# Side-chain swaps in a minibinder against 7,8-dihydroneopterin aldolase

The starting design was a helical minibinder of 92 residues, modelled against 7,8-dihydroneopterin aldolase from candidate-phyla bacteria.

Target sequence: MGHVPARPKTALPASGRLPQEPGREAVTADRLRLDDVRFYGHHGVSTAEQTVGVWFSVDVELTVDLTSAAVSDDLACAVDYGQVARRIVEIGTQGRVNLIERLAGQIAQALLREFPAEEVRIRVRKLTPPLQGLVGTPSVELTRRR

Starting binder: SEDLEEIEELYDDGMEFLDEIEEEIDEVEEDEGKVDPERQKRRVIRKFKRLQRGQLYVTDRLRRFGRGGNRHYRRFLLRSSRLLQRLDELLE

Structure prediction before any mutation:
């Protein structure tokens, strides 16, 4: 069979997912993780943060069935984590918000909308230096579901 | 293999750069006629931008080395944060 595969999809089919039997959904759900995706952004309430900028780090966990990709070795069946990382960086570098809670929410909603994940768990850290003399790395973690 | 030696060198380099930024901030805060204050503010901003963009490697390495690195990381971060606060006050 010499056919060129169809182009990988970048969006979910319009019909969404097929109904699943109760109980099996909780057992069969797999995770795709990206840890420590970094970008430089100008988010914050202070003039200094907005002017100078700070580094951010994002960890995400997408709940998505990986069975077909694991069996077929076909990129069309997988979530492309390179594209997930690129979207995180694009959102993190192209806008400005005051709160890392807002940033985390924006990223999570975009990933749910654009990838076939049933749930996104995200942690956003403001790496250095937080204004206000805070010691440590402020972070938020939130979960969003379809 | 002297991870502690690398940690001390990274820390010392970072603190030296913060010294340079602090000196520039001190000059802006103290000078009411000797130097163009707005030009000095822009230079401080540029140095801070360089610090922020380049320090990721330093802070990441310092955090990885446990107690020794964590102590240096906290001191570096705290000092950076205090200087950033002073910059924010200059920009108001």
């Amino acid at each position: 069979m010499g056919h060129v595969p169809a182009r990988p999809k970048t969006a979910l089919p319009a019909s969404g997912r097929l109904p699943q039997e109760p109980g099996r959904e909780a057992v069969t759900a797999d995770r795709l993780r990206l840890d420590d995706v970094r970008f430089y952004g100008h988010h914050g309430v202070s003039t200094a943060e907005q002017t100078v900028g700070v580094w951010f780090s994002v960890d995400v966990e997408l709940t998505v069935d990986l069975t077909s990709a694991a069996v077929s070795d076909d990129l069309a069946c997988a979530v492309d984590y390179g594209q997930v990382a690129r979207r995180i960086v694009e959102i993190g570098t192209q806008g400005r918000v005051n709160l890392i809670e807002r940033l985390a929410g924006q990223i999570a909603q975009a990933l749910l909308r654009e990838f076939p994940a049933e749930e996104v768990r995200i942690r956003v850290r403001k790496l250095t230096p937080p204004l206000q003399g805070l010691v440590g790395t402020p972070s938020v973690e939130l979960t969003r579901r379809r | 293999s002297e991870d502690l030696e690398e940690i001390e060198e990274l820390y010392d380099d970072g603190m030296e750069f913060l010294d340079e930024i602090e000196e520039e901030i001190d000059e802006v805060e103290e000078d009411e006629g000797k130097v163009d204050p707005e030009r000095q503010k822009r230079r401080v901003i540029r140095k801070f931008k360089r610090l922020q963009r380049g320090q990721l490697y330093v802070t990441d390495r310092l955090r990885r080395f446990g107690r020794g690195g964590n102590r240096h990381y906290r001191r570096f971060l705290l000092r950076s944060s205090r200087l950033l606060q002073r910059l924010d006050e200059l920009l108001e």

Two binder helices formed the interface. On helix 2, Ile45, Phe48 and Lys49 rested against the target's helical Thr51 and Val52. Binder Gln52 hydrogen-bonded to the backbone of target Gly53, while binder Leu56 and Asp60 met the target's strand residues Trp55 and Arg38. Helix 3 followed the target loop from Pro129 to Val135 and ended beside target Thr47 and Ala48.

Every structure, gain, loss and tie described here was computed, not measured. Each step altered the best design so far, called the template.

Step 1. S81A left the ranking about level. On helix 3, serine had hydrogen-bonded to the backbone of target Pro130 and Gly133, whereas alanine simply rested on Pro130. The hydroxyl therefore seemed dispensable, but the starting design remained the template.

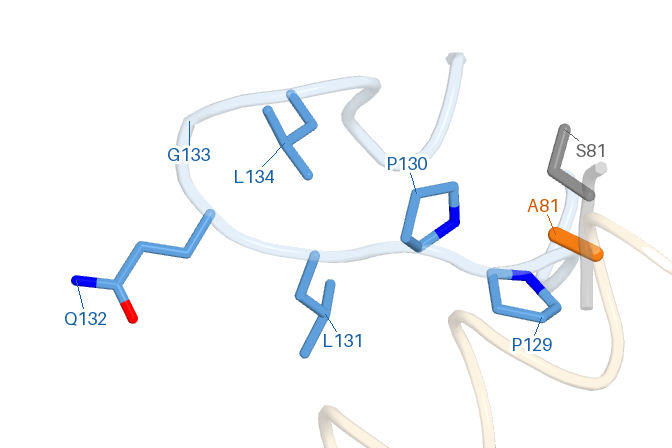
S81A is shown beside target Pro130 and Gly133, with the old side chain gray, the new one orange and target residues blue. These views use one predicted model apiece and draw its polar contacts as dashes; the description keeps to bonds found in a majority of the models.

Step 2. R53E ranked higher and was carried forward. The helix 2 arginine had touched target Tyr40 and bonded through its backbone to target Trp55, but glutamate kept no stable contact. Nearby, binder Phe48 gained target Ala48 and Pro130, and binder Ile45 moved from target Thr51 to Val52. The benefit may have come from this reseating of the helix.

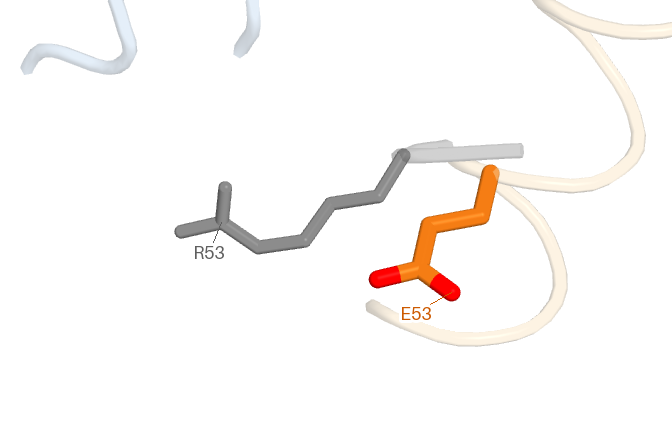
R53E is shown with the old binder laid onto the new pose.

Step 3. S81F brought a large predicted loss. Serine only grazed target Leu131 in this template, and phenylalanine lay against target Pro129 instead. Since alanine had been tolerated, the ring was probably too bulky to sit so near the loop.

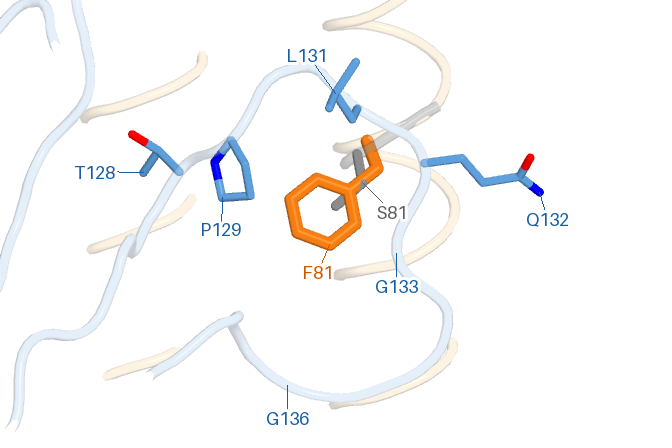
S81F is shown with target Pro129, Leu131 and neighboring residues.

Step 4. R74Y+L77K+Q85Y was computed to be favorable and became the template. All three swaps lay on helix 3. Tyr74 kept arginine's contact with target Val135. Lys77 traded leucine's contact with target Gly136 for packing on Val135 and a hydrogen bond to the Leu127 backbone. Tyr85 spread across target Pro130, Leu131 and Gln132, where glutamine had reached only Gln132. Aromatic rings pack well on proline, and lysine can donate to a backbone carbonyl, but no single swap could be credited.

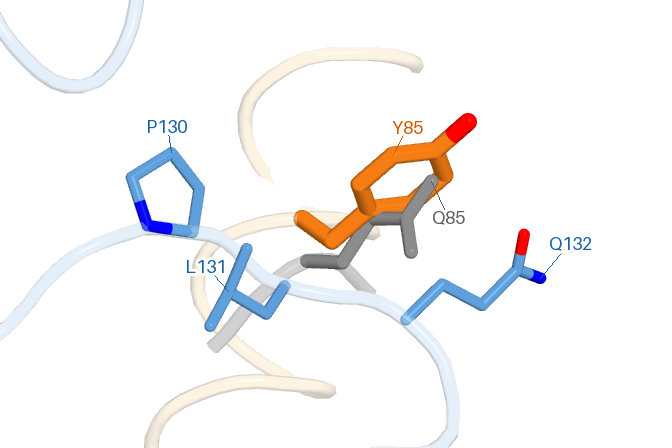
Q85Y is shown with target Pro130, Leu131 and Gln132.

Step 5. F48H+L84R+D88Y ranked about the same and was not kept. Binder His48 preserved the contact with target Val52. Arg84 exchanged leucine's packing on target Ala48 and Pro130 for hydrogen bonds to the Thr128 and Pro129 backbone. Tyr88 gave up aspartate's bonds to the backbone of target Thr47 and Ala48, and covered Ala48 and Pro130. Gains and losses may have cancelled.

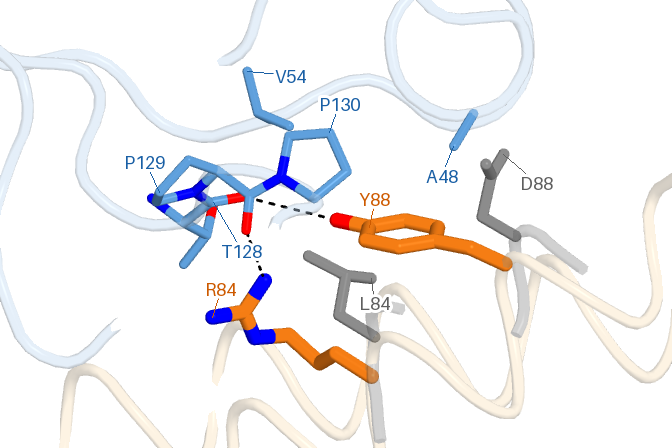
D88Y and L84R are shown near target Ala48, Thr128 and Pro130, with the old binder laid onto the new pose.

Step 6. E53F+D60E+S81F ranked far worse. Binder Glu53 touched target Tyr40 in this template, and its replacement packed on both Tyr40 and Trp55. Glu60 retained the salt bridge to target Arg38 but approached the like charge of Asp36. Phe81 met target Pro129 and Leu134, losing a backbone-to-backbone bond with Leu131. Given step 3, S81F was the likeliest cause, although charge repulsion may have contributed.

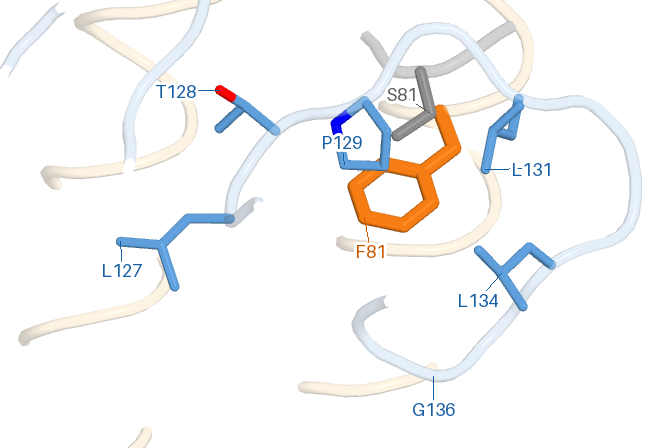
S81F is shown among target Pro129, Leu131 and Leu134.

Step 7. S81I was computed to be strongly unfavorable. Isoleucine touched target Gln132 in place of the backbone bond to Leu131. Binder Leu78 also lost target Gly133, and binder Tyr85 lost Pro130 and Leu131. The branched side chain apparently pushed the loop away from its other partners on helix 3.

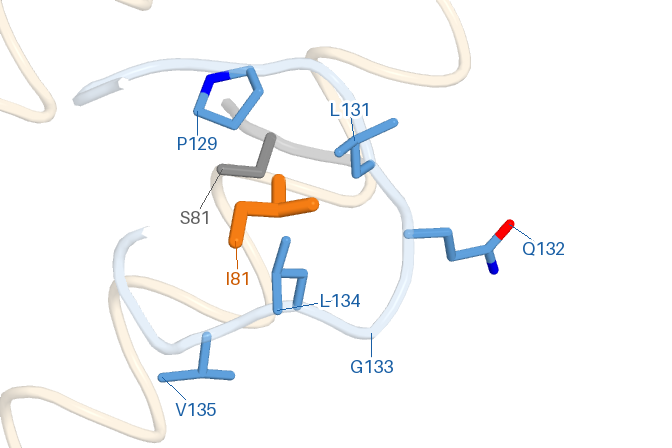
S81I is shown with target Leu131, Gln132 and Gly133.

Step 8. With L84S, the design ranked much lower. Leucine had spanned target Ala48 and Pro130, but serine reached only the proline, and binder Tyr85 again lost Pro130 and Leu131. Arginine had been tolerated alongside other swaps in step 5, so the problem was perhaps shortness more than polarity.

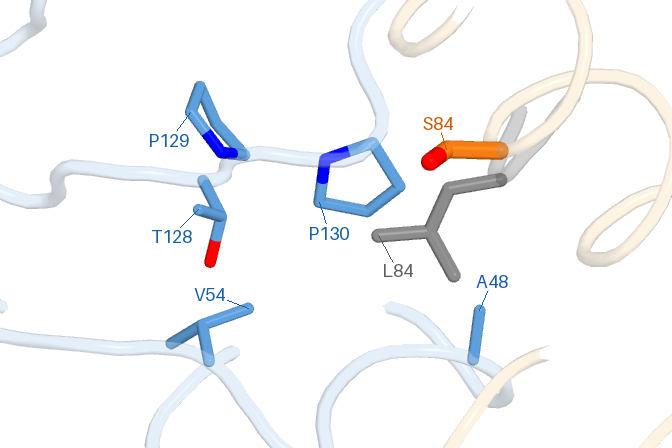
L84S is shown with target Ala48 and Pro130.

Step 9. Y85Q+L87A+L91Y produced a large predicted loss. Gln85 kept only target Gln132 from the tyrosine's patch, and Ala87 lost leucine's faint contact with target Ala48 and Val52. Tyr91 extended beyond target Thr47 to Ala48, Thr51 and Val52, hydrogen-bonding to Thr51, while binder Asp88 lost its bond to Ala48. The added contacts evidently did not offset what was disturbed.

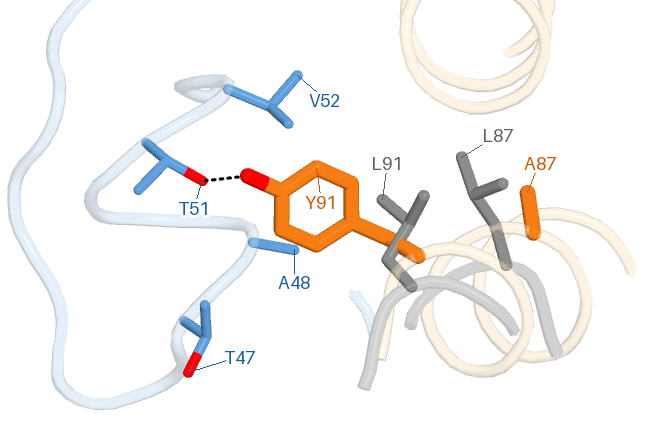
L91Y and L87A are shown near target Thr47, Ala48, Thr51 and Val52, with the old binder laid onto the new pose.

Step 10. I45A+Q52K+D88A ranked far lower. The variant could not be placed reliably, so its contacts were unknown. In the template, Ile45 had touched target Thr51, Gln52 had hydrogen-bonded to target Gly53, Trp55 and Thr128, and Asp88 had bonded to target Thr47 and Ala48. Changing anchors on both helices at once may have been too much.

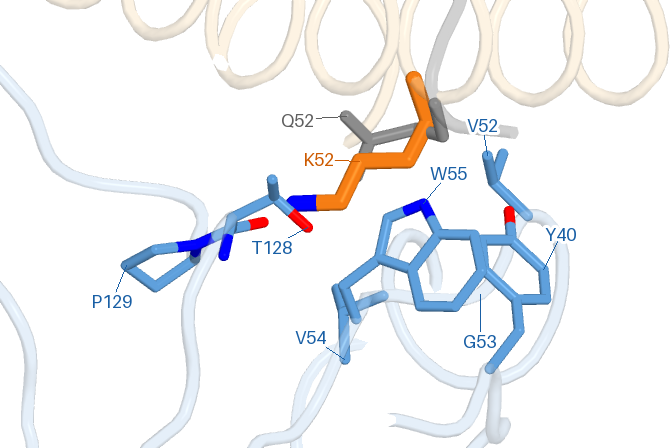
Q52K is shown near target Tyr40, Gly53 and Thr128, with the variant laid onto the template's pose.

Step 11. L91K alone gave a large predicted loss. Leucine, near the end of helix 3, had rested on target Thr47, and the lysine variant had no dependable placement. A charge may be unwelcome there, though that modest contact hardly explained so large an effect.

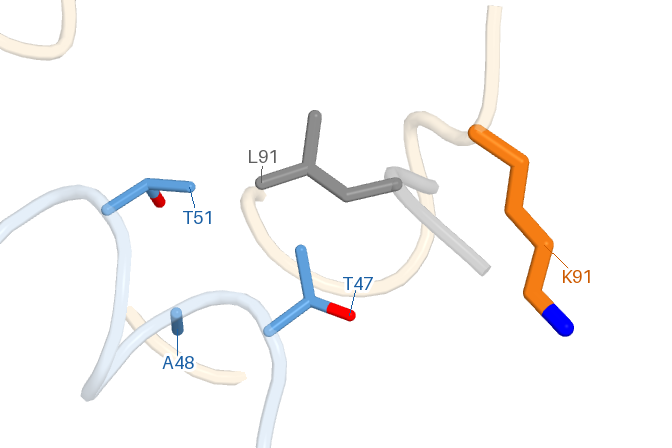
L91K is shown with target Thr47, Ala48 and Thr51.

Step 12. L56I+K77H+L91H ranked much worse. Ile56 kept target Trp55 but exchanged Arg38 and Leu127 for Thr128. His77 touched target Gly136, giving up lysine's bond to Leu127 and its packing on Val135. His91 kept target Thr47 and added Val52 and a bond to Thr51. The cost could not be assigned to any one swap.

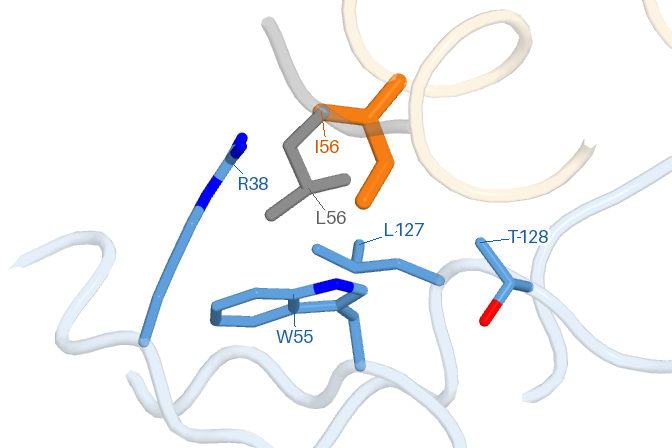
L56I is shown with target Arg38, Trp55, Leu127 and Thr128.

Step 13. K49F+Q52L+S81Y was computed to be highly unfavorable. No trustworthy arrangement of the complex emerged. Binder Lys49 had lain against target Val52, leucine could not reproduce the side-chain hydrogen bonds of binder Gln52, and Tyr81 put bulk where serine had met target Leu131. Judging by steps 3 and 7, that last swap might have sufficed.

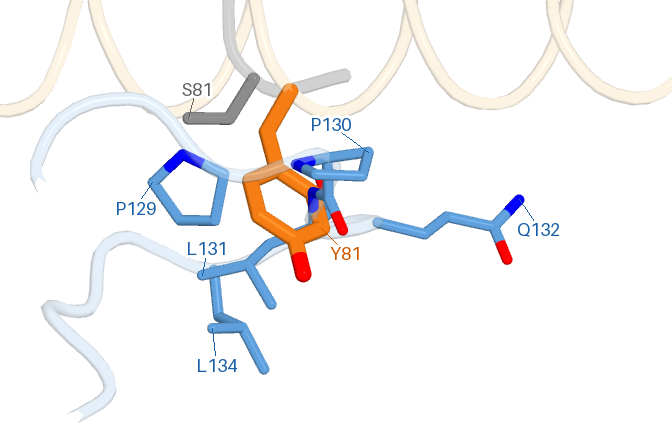
S81Y is shown near target Pro129 and Leu131, with the variant laid onto the template's pose.

Step 14. A large predicted loss followed I45A+L56K+E92D. The binder's position was again uncertain. Ile45 had touched target Thr51, Leu56 had nestled among target Arg38, Trp55 and Leu127, and the terminal Glu92 had only brushed target Thr47. Lysine would plausibly suit that patch of arginine and nonpolar residues poorly, but it was not tested alone.

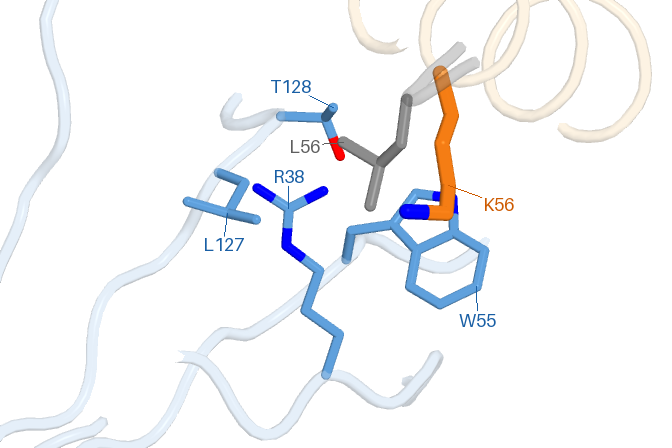
L56K is shown near target Arg38, Trp55 and Leu127, with the variant laid onto the template's pose.

Step 15. K77V ranked lower. Valine still packed against target Val135 but could not make lysine's bond to the Leu127 backbone, and binder Tyr85 lost target Leu131. Contacts gained by binder Ser81, Leu87 and Leu91 did not compensate, suggesting that lysine's reach and amino group were useful.

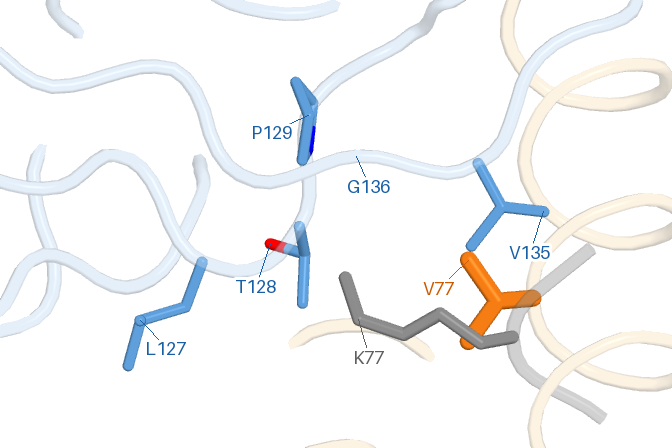
K77V is shown with target Leu127, Val135 and Gly136.

Step 16. E53R ranked better and was kept. Glutamate had touched target Tyr40 and bonded through its backbone to Trp55, whereas the restored arginine held no lasting contact. This reversed step 2, yet both directions were predicted gains. The swaps from step 4 may have changed the context, but the contacts did not explain the result.

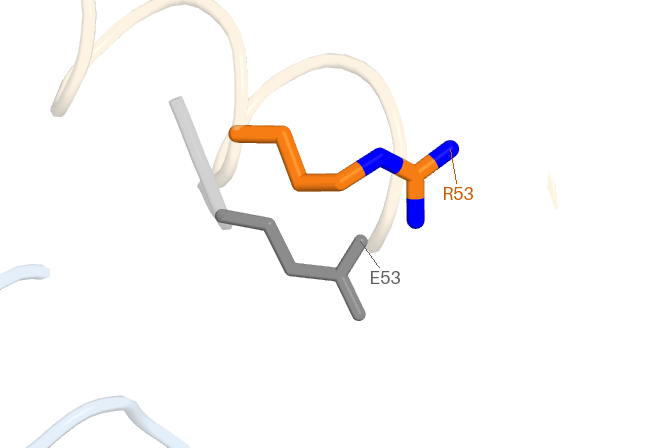
E53R is shown with the old binder laid onto the new pose.

The design from step 16 was the best overall. It differed from the start only by R74Y+L77K+Q85Y, ranked far higher, and had a confidently predicted interface.

Final binder: SEDLEEIEELYDDGMEFLDEIEEEIDEVEEDEGKVDPERQKRRVIRKFKRLQRGQLYVTDRLRRFGRGGNRHYYRFKLRSSRLLYRLDELLE

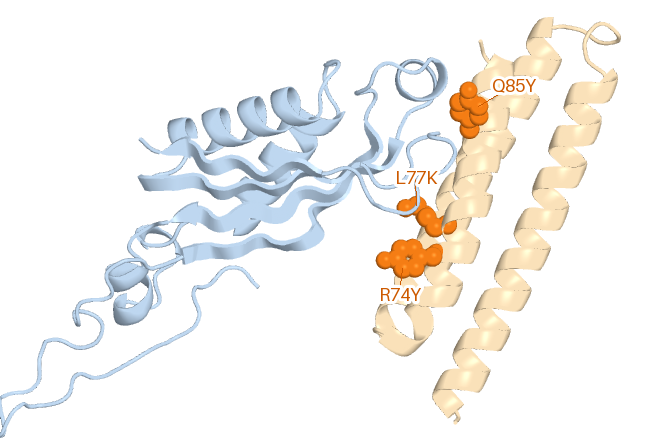
The final complex is shown with the target pale blue, the binder pale orange and side chains that differ from the start as orange spheres.

On helix 2, the predictions favored designs with nonpolar Ile45 and Phe48 against target Val52, Leu56 against target Trp55, and acidic Asp60 opposite target Arg38. Between them, binder Gln52 supplied hydrogen bonds to target Tyr40, Gly53 and Thr128. These positions were changed only in groups, so their individual needs remained inferences. Binder position 53 showed no consistent charge preference.

On helix 3, the predictions favored a small residue at 81, a long one such as leucine at 84, lysine at 77 to reach the target loop's backbone, and leucine at 91. Tyrosines at 74 and 85 belonged to the best combination, and Asp88 bonded to the backbone of target Ala48, though it was replaceable in one grouped step. The clearest things to avoid were bulk at binder position 81, shortening 84 to serine or 77 to valine, and lysine at 91.